A tyrosine on one of the target's helices sits in the midst of this binding site, with a second tyrosine about a turn away and several glutamates nearby. The target is a RelE/ParE family toxin from a type II toxin-antitoxin system in Chitinophagaceae, and the binder is a 93-residue minibinder that meets it mainly through helices 3 and 4. All the structures and outcomes here are computed, and none has been measured in an experiment.

Target sequence: MAHTIVITPFAHNDEYEAYTWYEEQRIGLGEELLKELETAYQKISNNPEHYSFIDERKELRDFLIHRFPYLVVYRINGNTVEIIAVHHGKKHPSKKHGDKK

Starting binder sequence: MSEIDEDEFYREVIEESEEFRELLSSFSPALARFIFHMMIMEAQKEDPDPFDDLVDILIRRKKAKLGDDEFDERAFRRRMKRLARELARRLRR

Predicted complex (target, then binder):
Amino acid sequence: MAHTIVITPFAHNDEYEAYTWYEEQRIGLGEELLKELETAYQKISNNPEHYSFIDERKELRDFLIHRFPYLVVYRINGNTVEIIAVHHGKKHPSKKHGDKK
Amino acid sequence: MSEIDEDEFYREVIEESEEFRELLSSFSPALARFIFHMMIMEAQKEDPDPFDDLVDILIRRKKAKLGDDEFDERAFRRRMKRLARELARRLRR
């Protein structure tokens, strides 16, 4: 009994930024990220209540993709799972590329 | 039921168009669906040009496989834009 996945515009932009960042590091790496995201979305869709809340209001949950690592932030709305954000587990990819100074 | 389902639209386009099927089958399923989403975004013209940046990435990937001189970048760009306009027409029904 799978939930419908809805990806918000903000999360789509997160996916785009992550994809382009990894493709800049190595051709094909962004594609591997997209595959991991689809797997994560499917796992969330199948059992969205399995993963823990990340906020005190008990509205948001996350799913960790260990490889990159990336966090998929989502919430459940009836039979729909809304993907709210996709960001790096330590630091968001952003338009401002910067490691340490 | 309700609004346009991108998954169902993707399946319809793949079944009805040899050209989309040929293009998208040259990529992995995950990347193909991502490209399709970006083509829809380009067809709607609501955002900055992330589609053009994606096309640049795809060109780089194709050249890495085929060699720089064997890949016609300009033709590929025209093809991608034409296909995005085709999706716009299909969305209007």
């Amino acid at each position: 009994m799978a939930h419908t996945i809805v990806i918000t515009p903000f999360a789509h932009n997160d996916e785009y930024e992550a994809y382009t960042w990894y493709e800049e590091q190595r051709i094909g790496l962004g594609e591997e990220l997209l595959k991991e995201l689809e797997t994560a979305y499917q796992k969330i869709s199948n059992n969205p209540e399995h993963y823990s809340f990340i906020d005190e209001r008990k509205e948001l949950r996350d799913f960790l993709i260990h490889r990159f690592p990336y966090l998929v932030v989502y919430r459940i709305n009836g039979n729909t799972v809304e993907i709210i954000a996709v960001h790096h587990g330590k630091k968001h990819p952003s338009k401002k590329h910067g490691d340490k100074k | 039921m309700s609004e346009i389902d991108e998954d169902e639209f993707y399946r319809e386009v793949i079944e009805e168009s040899e050209e989309f099927r040929e293009l998208l089958s040259s990529f992995s399923p995950a990347l193909a669906r991502f490209i399709f989403h970006m083509m829809i975004m380009e067809a709607q013209k609501e955002d900055p040009d992330p589609f053009d940046d994606l096309v640049d990435i795809l060109i780089r990937r194709k050249k890495a496989k085929l060699g720089d001189d064997e890949f016609d970048e300009r033709a590929f760009r025209r093809r991608m834009k034409r296909l995005a306009r085709e999706l716009a027409r299909r969305l209007r029904r």

Each variant makes one substitution in the running best, which at first is the starting binder, and is compared with that design. Substitutions are always in the binder, and the target's residues are identified as such.

## Variant 1: Met38Val

Problem: What happens when Met38Val shortens a side chain in helix 3?

Solution: Predicted affinity rises. Met38 rests against the target's Tyr16, whereas valine only grazes it, and the backbone of the binder's Pro50 gains a hydrogen bond to that tyrosine. The smaller side chain may give the ring room to settle against helix 4. Val38 joins the running best.

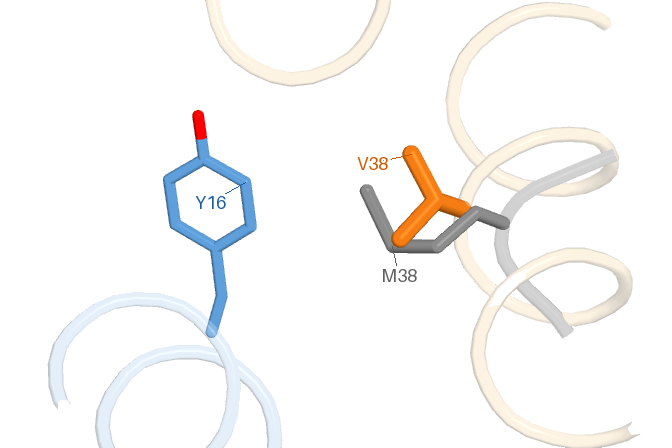
Met38Val beside the target's Tyr16, with the old side chain in gray, the new one in orange and target residues in blue. Throughout, dashed lines are the polar contacts of just the one model drawn; the discussion ignores those that don't recur across predictions.

## Variant 2: Ala30Arg

Problem: How does helix 3 respond to the long, charged side chain of Ala30Arg?

Solution: The predicted effect is strongly negative. Ala30 nestles against the target's Leu34, Lys35 and Glu38, but with arginine the binder has no reliable placement. Although arginine could in principle pair with the glutamate, a space that suits a methyl group is probably too tight for it.

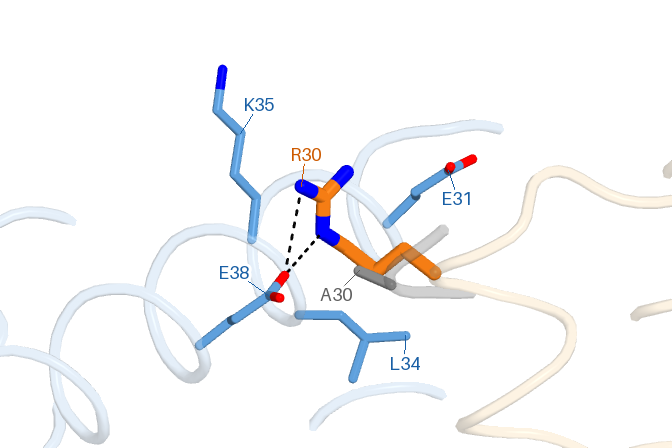
Ala30Arg with the target's Glu31, Leu34, Lys35 and Glu38.

## Variant 3: Arg60Glu

Problem: What does reversing a charge in helix 4 with Arg60Glu do?

Solution: This variant comes out far behind in the prediction, and no trustworthy complex emerges. Arg60 only brushes the target's Ile27, so its direct contact does not explain the loss. Its positive charge may complement this acidic site from a distance, or it may support the binder's own structure.

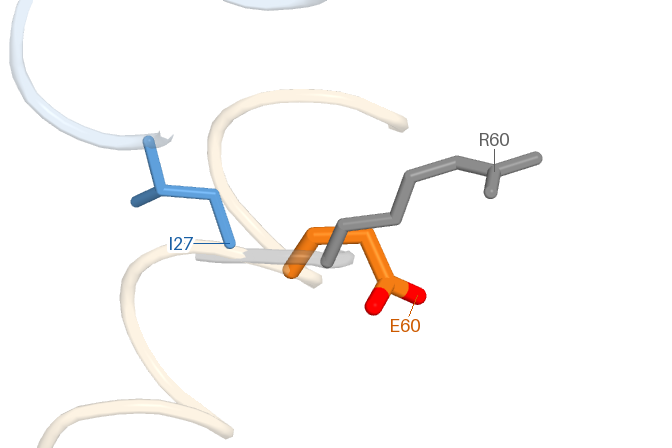
Arg60Glu near the target's Ile27.

## Variant 4: Asp53Asn

Problem: How does the binder fare when Asp53Asn turns an acid in helix 4 into an amide?

Solution: It comes out ahead in the prediction. Both side chains hydrogen-bond to the target's Tyr16, while the binder's Ala30 slips away from the target's Glu38. Asparagine keeps the bond without bringing a negative charge to a surface rich in glutamate, which plausibly explains the gain. Asn53 is carried forward with Val38.

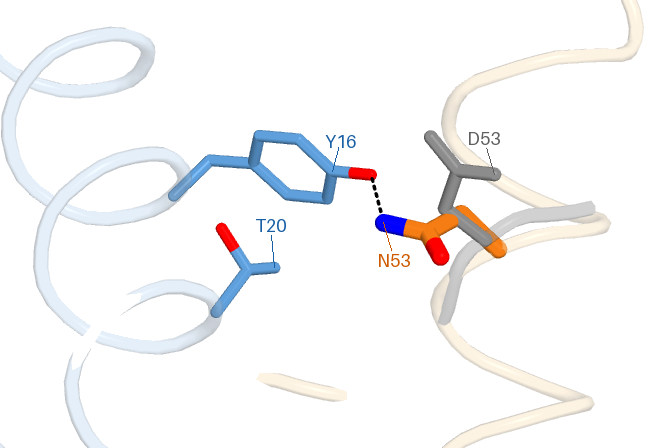
Asp53Asn alongside the target's Tyr16 and Thr20.

## Variant 5: Phe34Lys

Problem: What follows when Phe34Lys replaces an aromatic ring in helix 3 with a charged chain?

Solution: Predicted affinity falls. Phe34 lies against the target's Glu15, Tyr16, Tyr19 and Leu34. Lysine still touches Glu15 and Tyr16, forms a salt bridge with Glu15 and hydrogen-bonds to the target's His12, including its backbone. The binder's Ser28 also engages the target's Glu31 more closely.

However, lysine loses touch with Tyr19 and Leu34. The new polar bonds apparently cannot make up for leaving that hydrophobic patch uncovered.

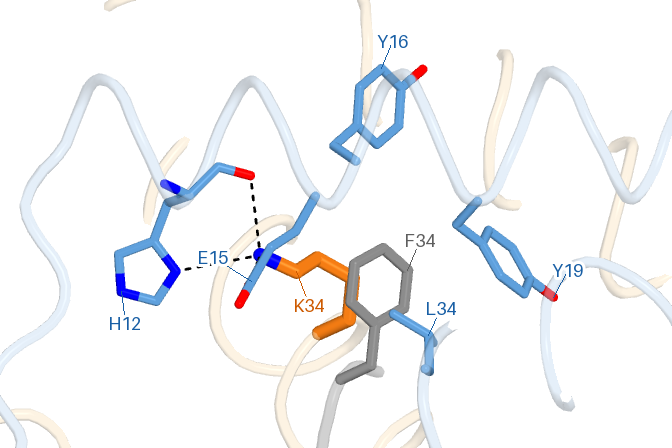
Phe34Lys among the target's His12, Glu15, Tyr16, Tyr19 and Leu34.

## Variant 6: His37Glu

Problem: What is the effect of placing an acid in helix 3 through His37Glu?

Solution: The predicted effect is negative. His37 both leans on the target's His12 and hydrogen-bonds to it. Glutamate keeps the touch but loses the bond, and it puts a negative charge close to the target's Glu15, which probably adds repulsion. Elsewhere, the binder's Met41 reaches the target's His12, and its Arg61 leaves the target's Ile27.

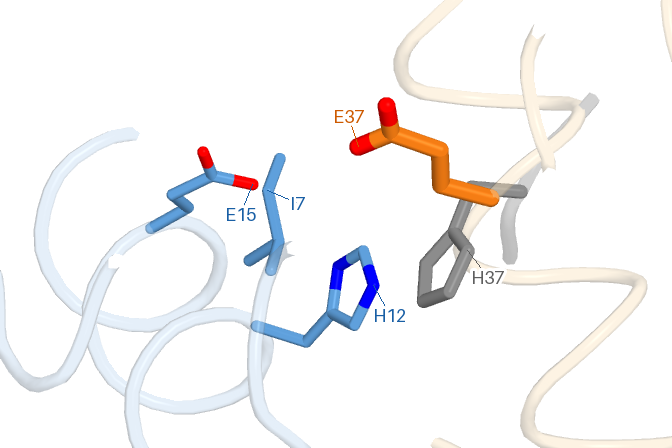
His37Glu with the target's Ile7, His12 and Glu15.

## Variant 7: His37Ser

Problem: How does a small, neutral side chain do at the same position, in His37Ser?

Solution: This variant comes out behind in the prediction. Serine scarcely reaches the target's His12, although the binder's Glu6 picks up a hydrogen bond to it. The Pro50 backbone loses its bond to the target's Tyr16, and Arg61 again leaves the target's Ile27.

Since serine is uncharged, repulsion cannot be the whole story here. Both replacements give up the hydrogen bond that His37 makes, suggesting that it matters.

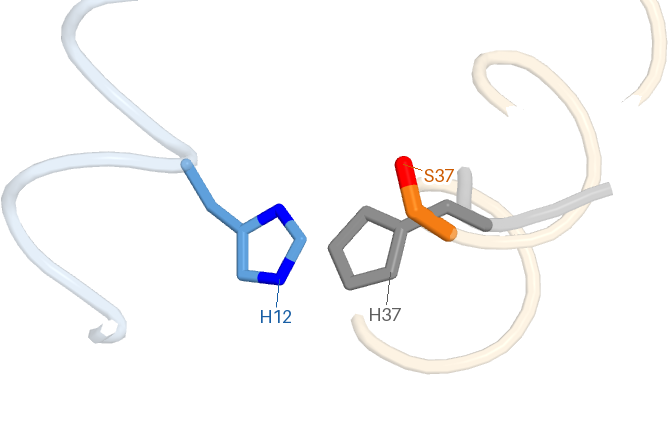
His37Ser next to the target's His12.

## Variant 8: Leu31Val

Problem: What happens when Leu31Val trims a hydrophobic side chain in helix 3?

Solution: Predicted affinity falls. Leu31 spans the target's Tyr19 and Glu31, while valine touches the target's Glu31 and Leu34 and misses the tyrosine. The binder's Ser28 and Ala30 gain contact with the target's Lys35 and Glu38, respectively, but Pro50 loses its backbone bond to the target's Tyr16. The binder seems to shift around a side chain that fits less well.

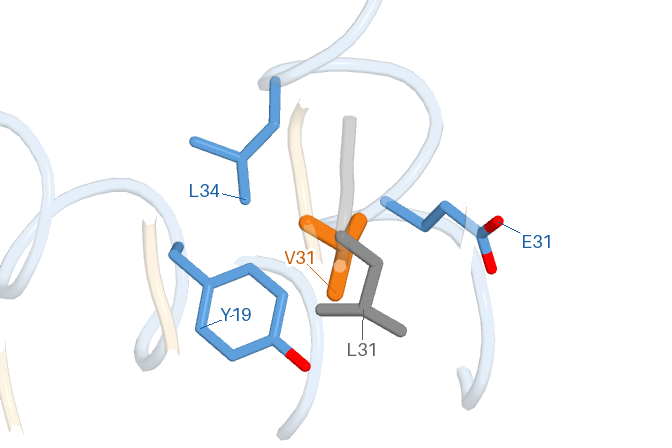
Leu31Val with the target's Tyr19, Glu31 and Leu34.

## Variant 9: Leu31Ile

Problem: What if the size stays the same and only the branching changes, as in Leu31Ile?

Solution: Predicted affinity falls sharply. In place of leucine's fit against the target's Tyr19 and Glu31, there is no dependable binding arrangement. Isoleucine and valine both branch next to the backbone, which may suit this spot or the helix poorly. Why isoleucine does so much worse is unclear.

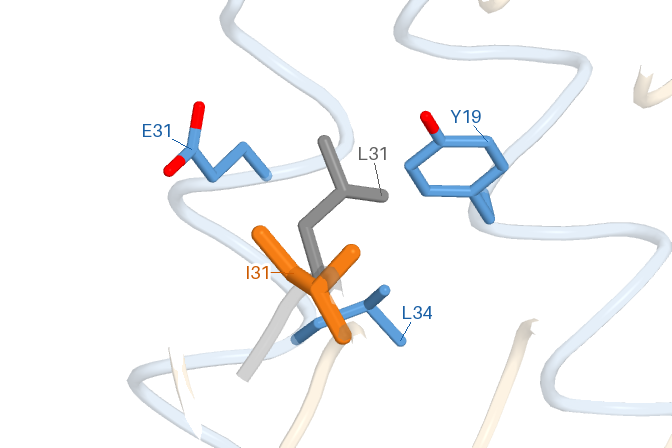
Leu31Ile beside the target's Tyr19, Glu31 and Leu34.

## Variant 10: Phe34Leu

Problem: How does an aliphatic side chain compare with the ring in helix 3, in Phe34Leu?

Solution: Predicted affinity is essentially unchanged. Like phenylalanine, leucine covers the target's Glu15, Tyr16, Tyr19 and Leu34, though the binder's Ala30 loses contact with the target's Lys35. Hydrophobic bulk appears to count for more here than aromaticity. The running best keeps Phe34.

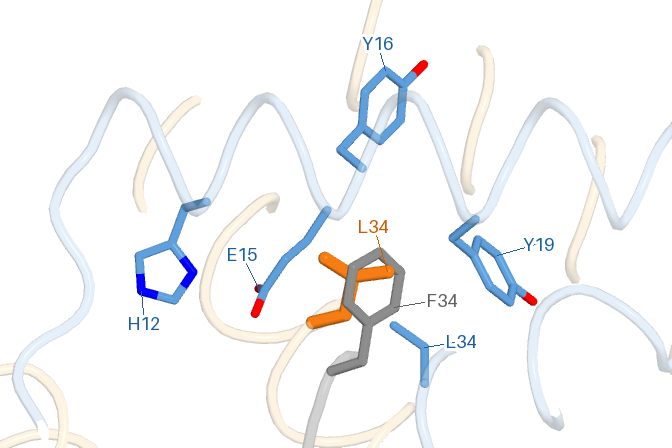
Phe34Leu amid the target's His12, Glu15, Tyr16, Tyr19 and Leu34.

## Variant 11: Arg61Tyr

Problem: What comes of exchanging a charge for a ring in helix 4 with Arg61Tyr?

Solution: The predicted effect is strongly positive. Arg61 touches the target's Ile27 and forms a salt bridge with its Glu31. Tyrosine instead lies against that glutamate and hydrogen-bonds to it. Meanwhile, the binder's Ala64 takes over the contact with the target's Ile27, and Arg33 forms a salt bridge with the target's Glu38.

A rigid ring with a polar tip may hold this end of the interface more steadily than a flexible arginine. Tyr61 joins Val38 and Asn53 in the running best.

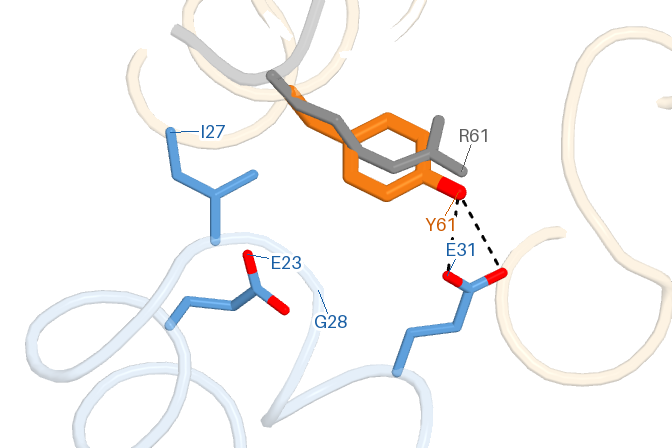
Arg61Tyr with the target's Glu23, Ile27, Gly28 and Glu31.

## Variant 12: Arg60Phe

Problem: How does a ring fare one position earlier in helix 4, in Arg60Phe?

Solution: This variant comes out far behind in the prediction, with no convincing placement on the target. Arg60's faint contact with the target's Ile27 again offers little explanation. Both an acidic and a hydrophobic replacement do badly, so the common cause may be the loss of arginine's charge or of a structural role.

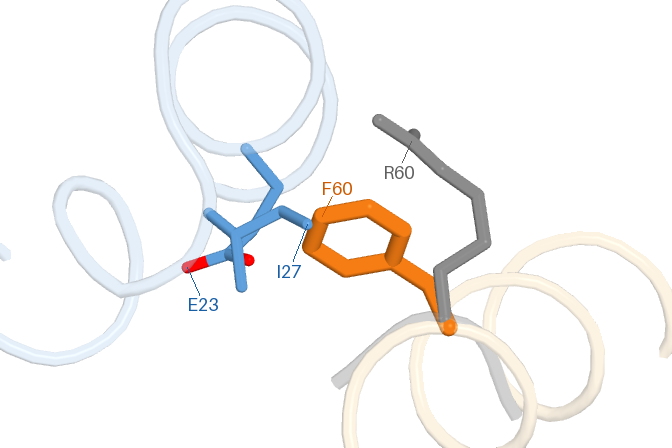
Arg60Phe, laid onto the earlier design's pose, near the target's Glu23 and Ile27.

## Variant 13: Asn53Val

Problem: What does Asn53Val do by making this helix 4 position nonpolar?

Solution: Predicted affinity falls. Asn53 hydrogen-bonds to the target's Tyr16, whereas valine has no polar group to do so and only skims the target's Tyr16 and Thr20. Taken together, aspartate, asparagine and valine suggest that the position is best served by a neutral side chain that can still make the bond.

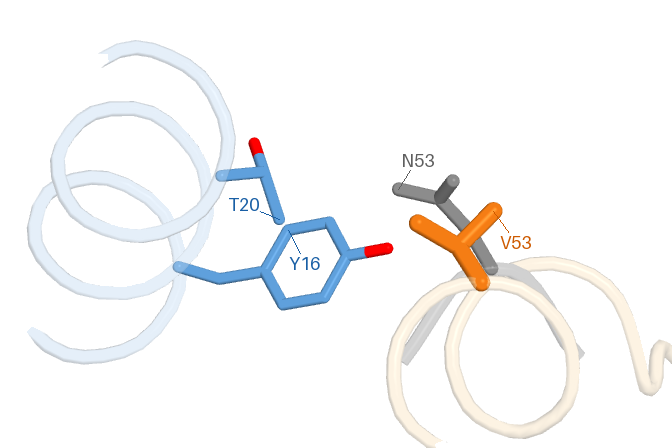
Asn53Val beside the target's Tyr16 and Thr20.

## Variant 14: Leu58Arg

Problem: What happens when Leu58Arg adds a positive charge to helix 4?

Solution: The predicted effect is negative. Leucine and arginine both make only glancing contact with the target's Tyr19, so the changes lie elsewhere. The binder's Tyr61 loses its packing and hydrogen bond with the target's Glu31, and the Pro50 backbone loses its bond to the target's Tyr16. Leu58 may help hold helix 4 in position for its neighbors.

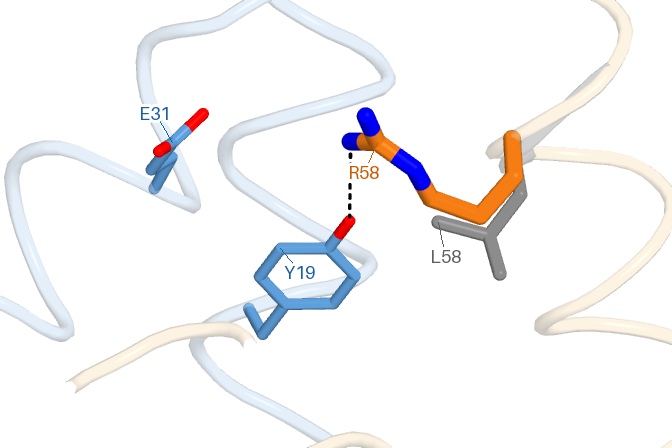
Leu58Arg with the target's Tyr19 and Glu31.

## Variant 15: Met41Val

Problem: What is the effect of shortening another helix 3 methionine, with Met41Val?

Solution: The prediction hardly moves. Neither side chain makes lasting contact with the target, which fits that result. The salt bridge between the binder's Arg33 and the target's Glu38 disappears at no clear cost. The running best retains Met41.

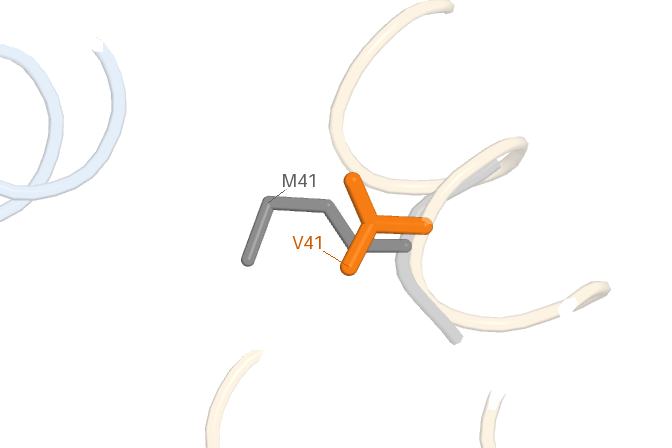
Met41Val, with no target residue close enough to be drawn.

## Variant 16: Glu3Gly

Problem: How does removing a side chain from the binder's N-terminal loop with Glu3Gly play out?

Solution: The predicted effect is about neutral, and Glu3 stays. Neither glutamate nor glycine engages the target consistently. Arg33 again loses its salt bridge to the target's Glu38, suggesting that this pairing contributes little.

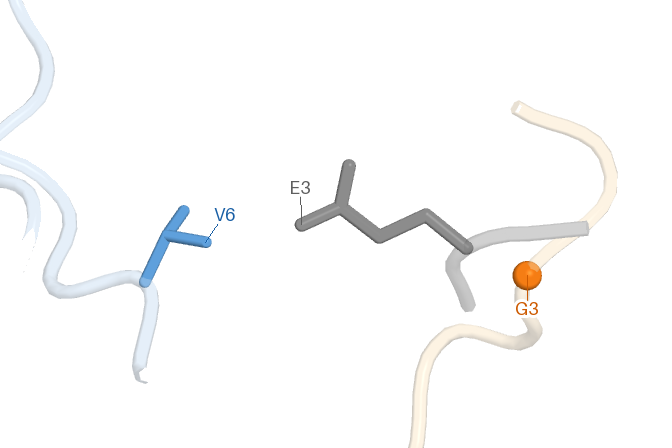
Glu3Gly with the target's Val6.

## Variant 17: Ile57Leu

Problem: What does moving a branch point in helix 4 with Ile57Leu do?

Solution: The variant comes out roughly level in the prediction. Ile57 sits against the target's Tyr19, Thr20 and Glu23. Leucine keeps Thr20 and Glu23, while the binder's Leu54 steps in at the tyrosine, perhaps compensating.

His37 also loses its hydrogen bond to the target's His12, so that bond alone may not explain the preference for histidine. The running best keeps Ile57.

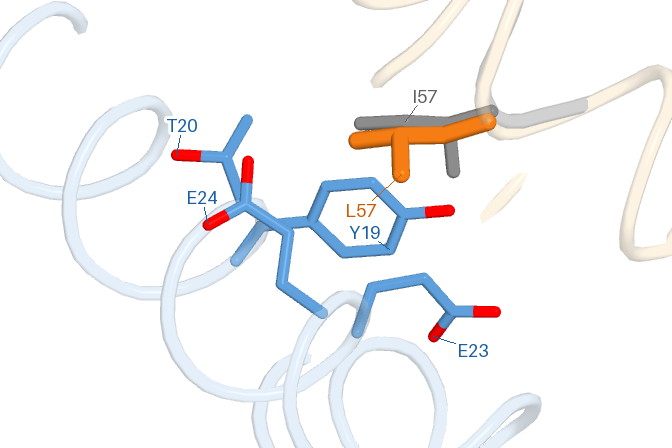
Ile57Leu along the target's Tyr19, Thr20, Glu23 and Glu24.

## Variant 18: Phe34Ser

Problem: What happens when Phe34Ser puts a small polar group in place of the helix 3 ring?

Solution: Predicted affinity falls steeply, and the binder has no credible position on the target. Serine is probably too short and polar to cover the target's Glu15, Tyr16, Tyr19 and Leu34 as phenylalanine does. That fits the results with leucine, which covers the patch and holds level, and lysine, which covers part and falls behind.

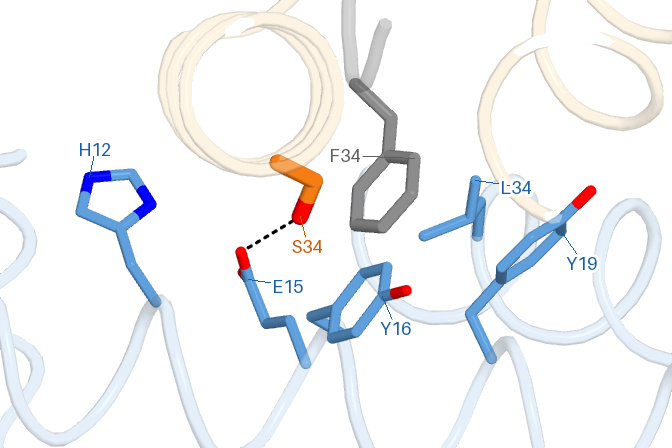
Phe34Ser with the target's His12, Glu15, Tyr16, Tyr19 and Leu34.

## The overall best design

The best design is variant 11, which carries Met38Val, Asp53Asn and Arg61Tyr. It comes out far ahead of the starting binder in the prediction, and its interface is modelled with confidence.

Final binder sequence: MSEIDEDEFYREVIEESEEFRELLSSFSPALARFIFHVMIMEAQKEDPDPFDNLVDILIRYKKAKLGDDEFDERAFRRRMKRLARELARRLRR

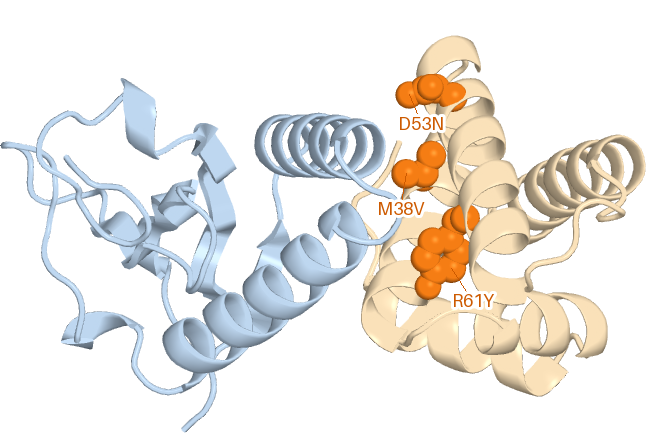
The whole final complex, with the target in pale blue, the binder in pale orange and the side chains that differ from the start as orange spheres.

## What this target wants from a binder

The predictions favor hydrophobic cover over the target's Tyr16, Tyr19 and Leu34. On the binder, that means phenylalanine or leucine at position 34, leucine specifically at 31, and isoleucine or leucine at 57. Alanine does far better than arginine at 30, and valine beats the longer methionine at 38.

Around this core, they favor largely uncharged hydrogen-bonding partners. The binder's Asn53 and Pro50 backbone meet the target's Tyr16, His37 meets the target's His12, and Tyr61 both bonds to and packs against the target's Glu31. Leu58 and Arg60 are worth keeping despite their slight contact, while positions 3 and 41 tolerate the changes tried.

The predictions argue against polar side chains at 34, branching next to the backbone at 31, acids at 37, 53 or 60, serine at 37 and valine at 53. They also give little support to adding positive charge simply because the site is acidic: new lysines and arginines at 30, 34 and 58 all lower predicted affinity.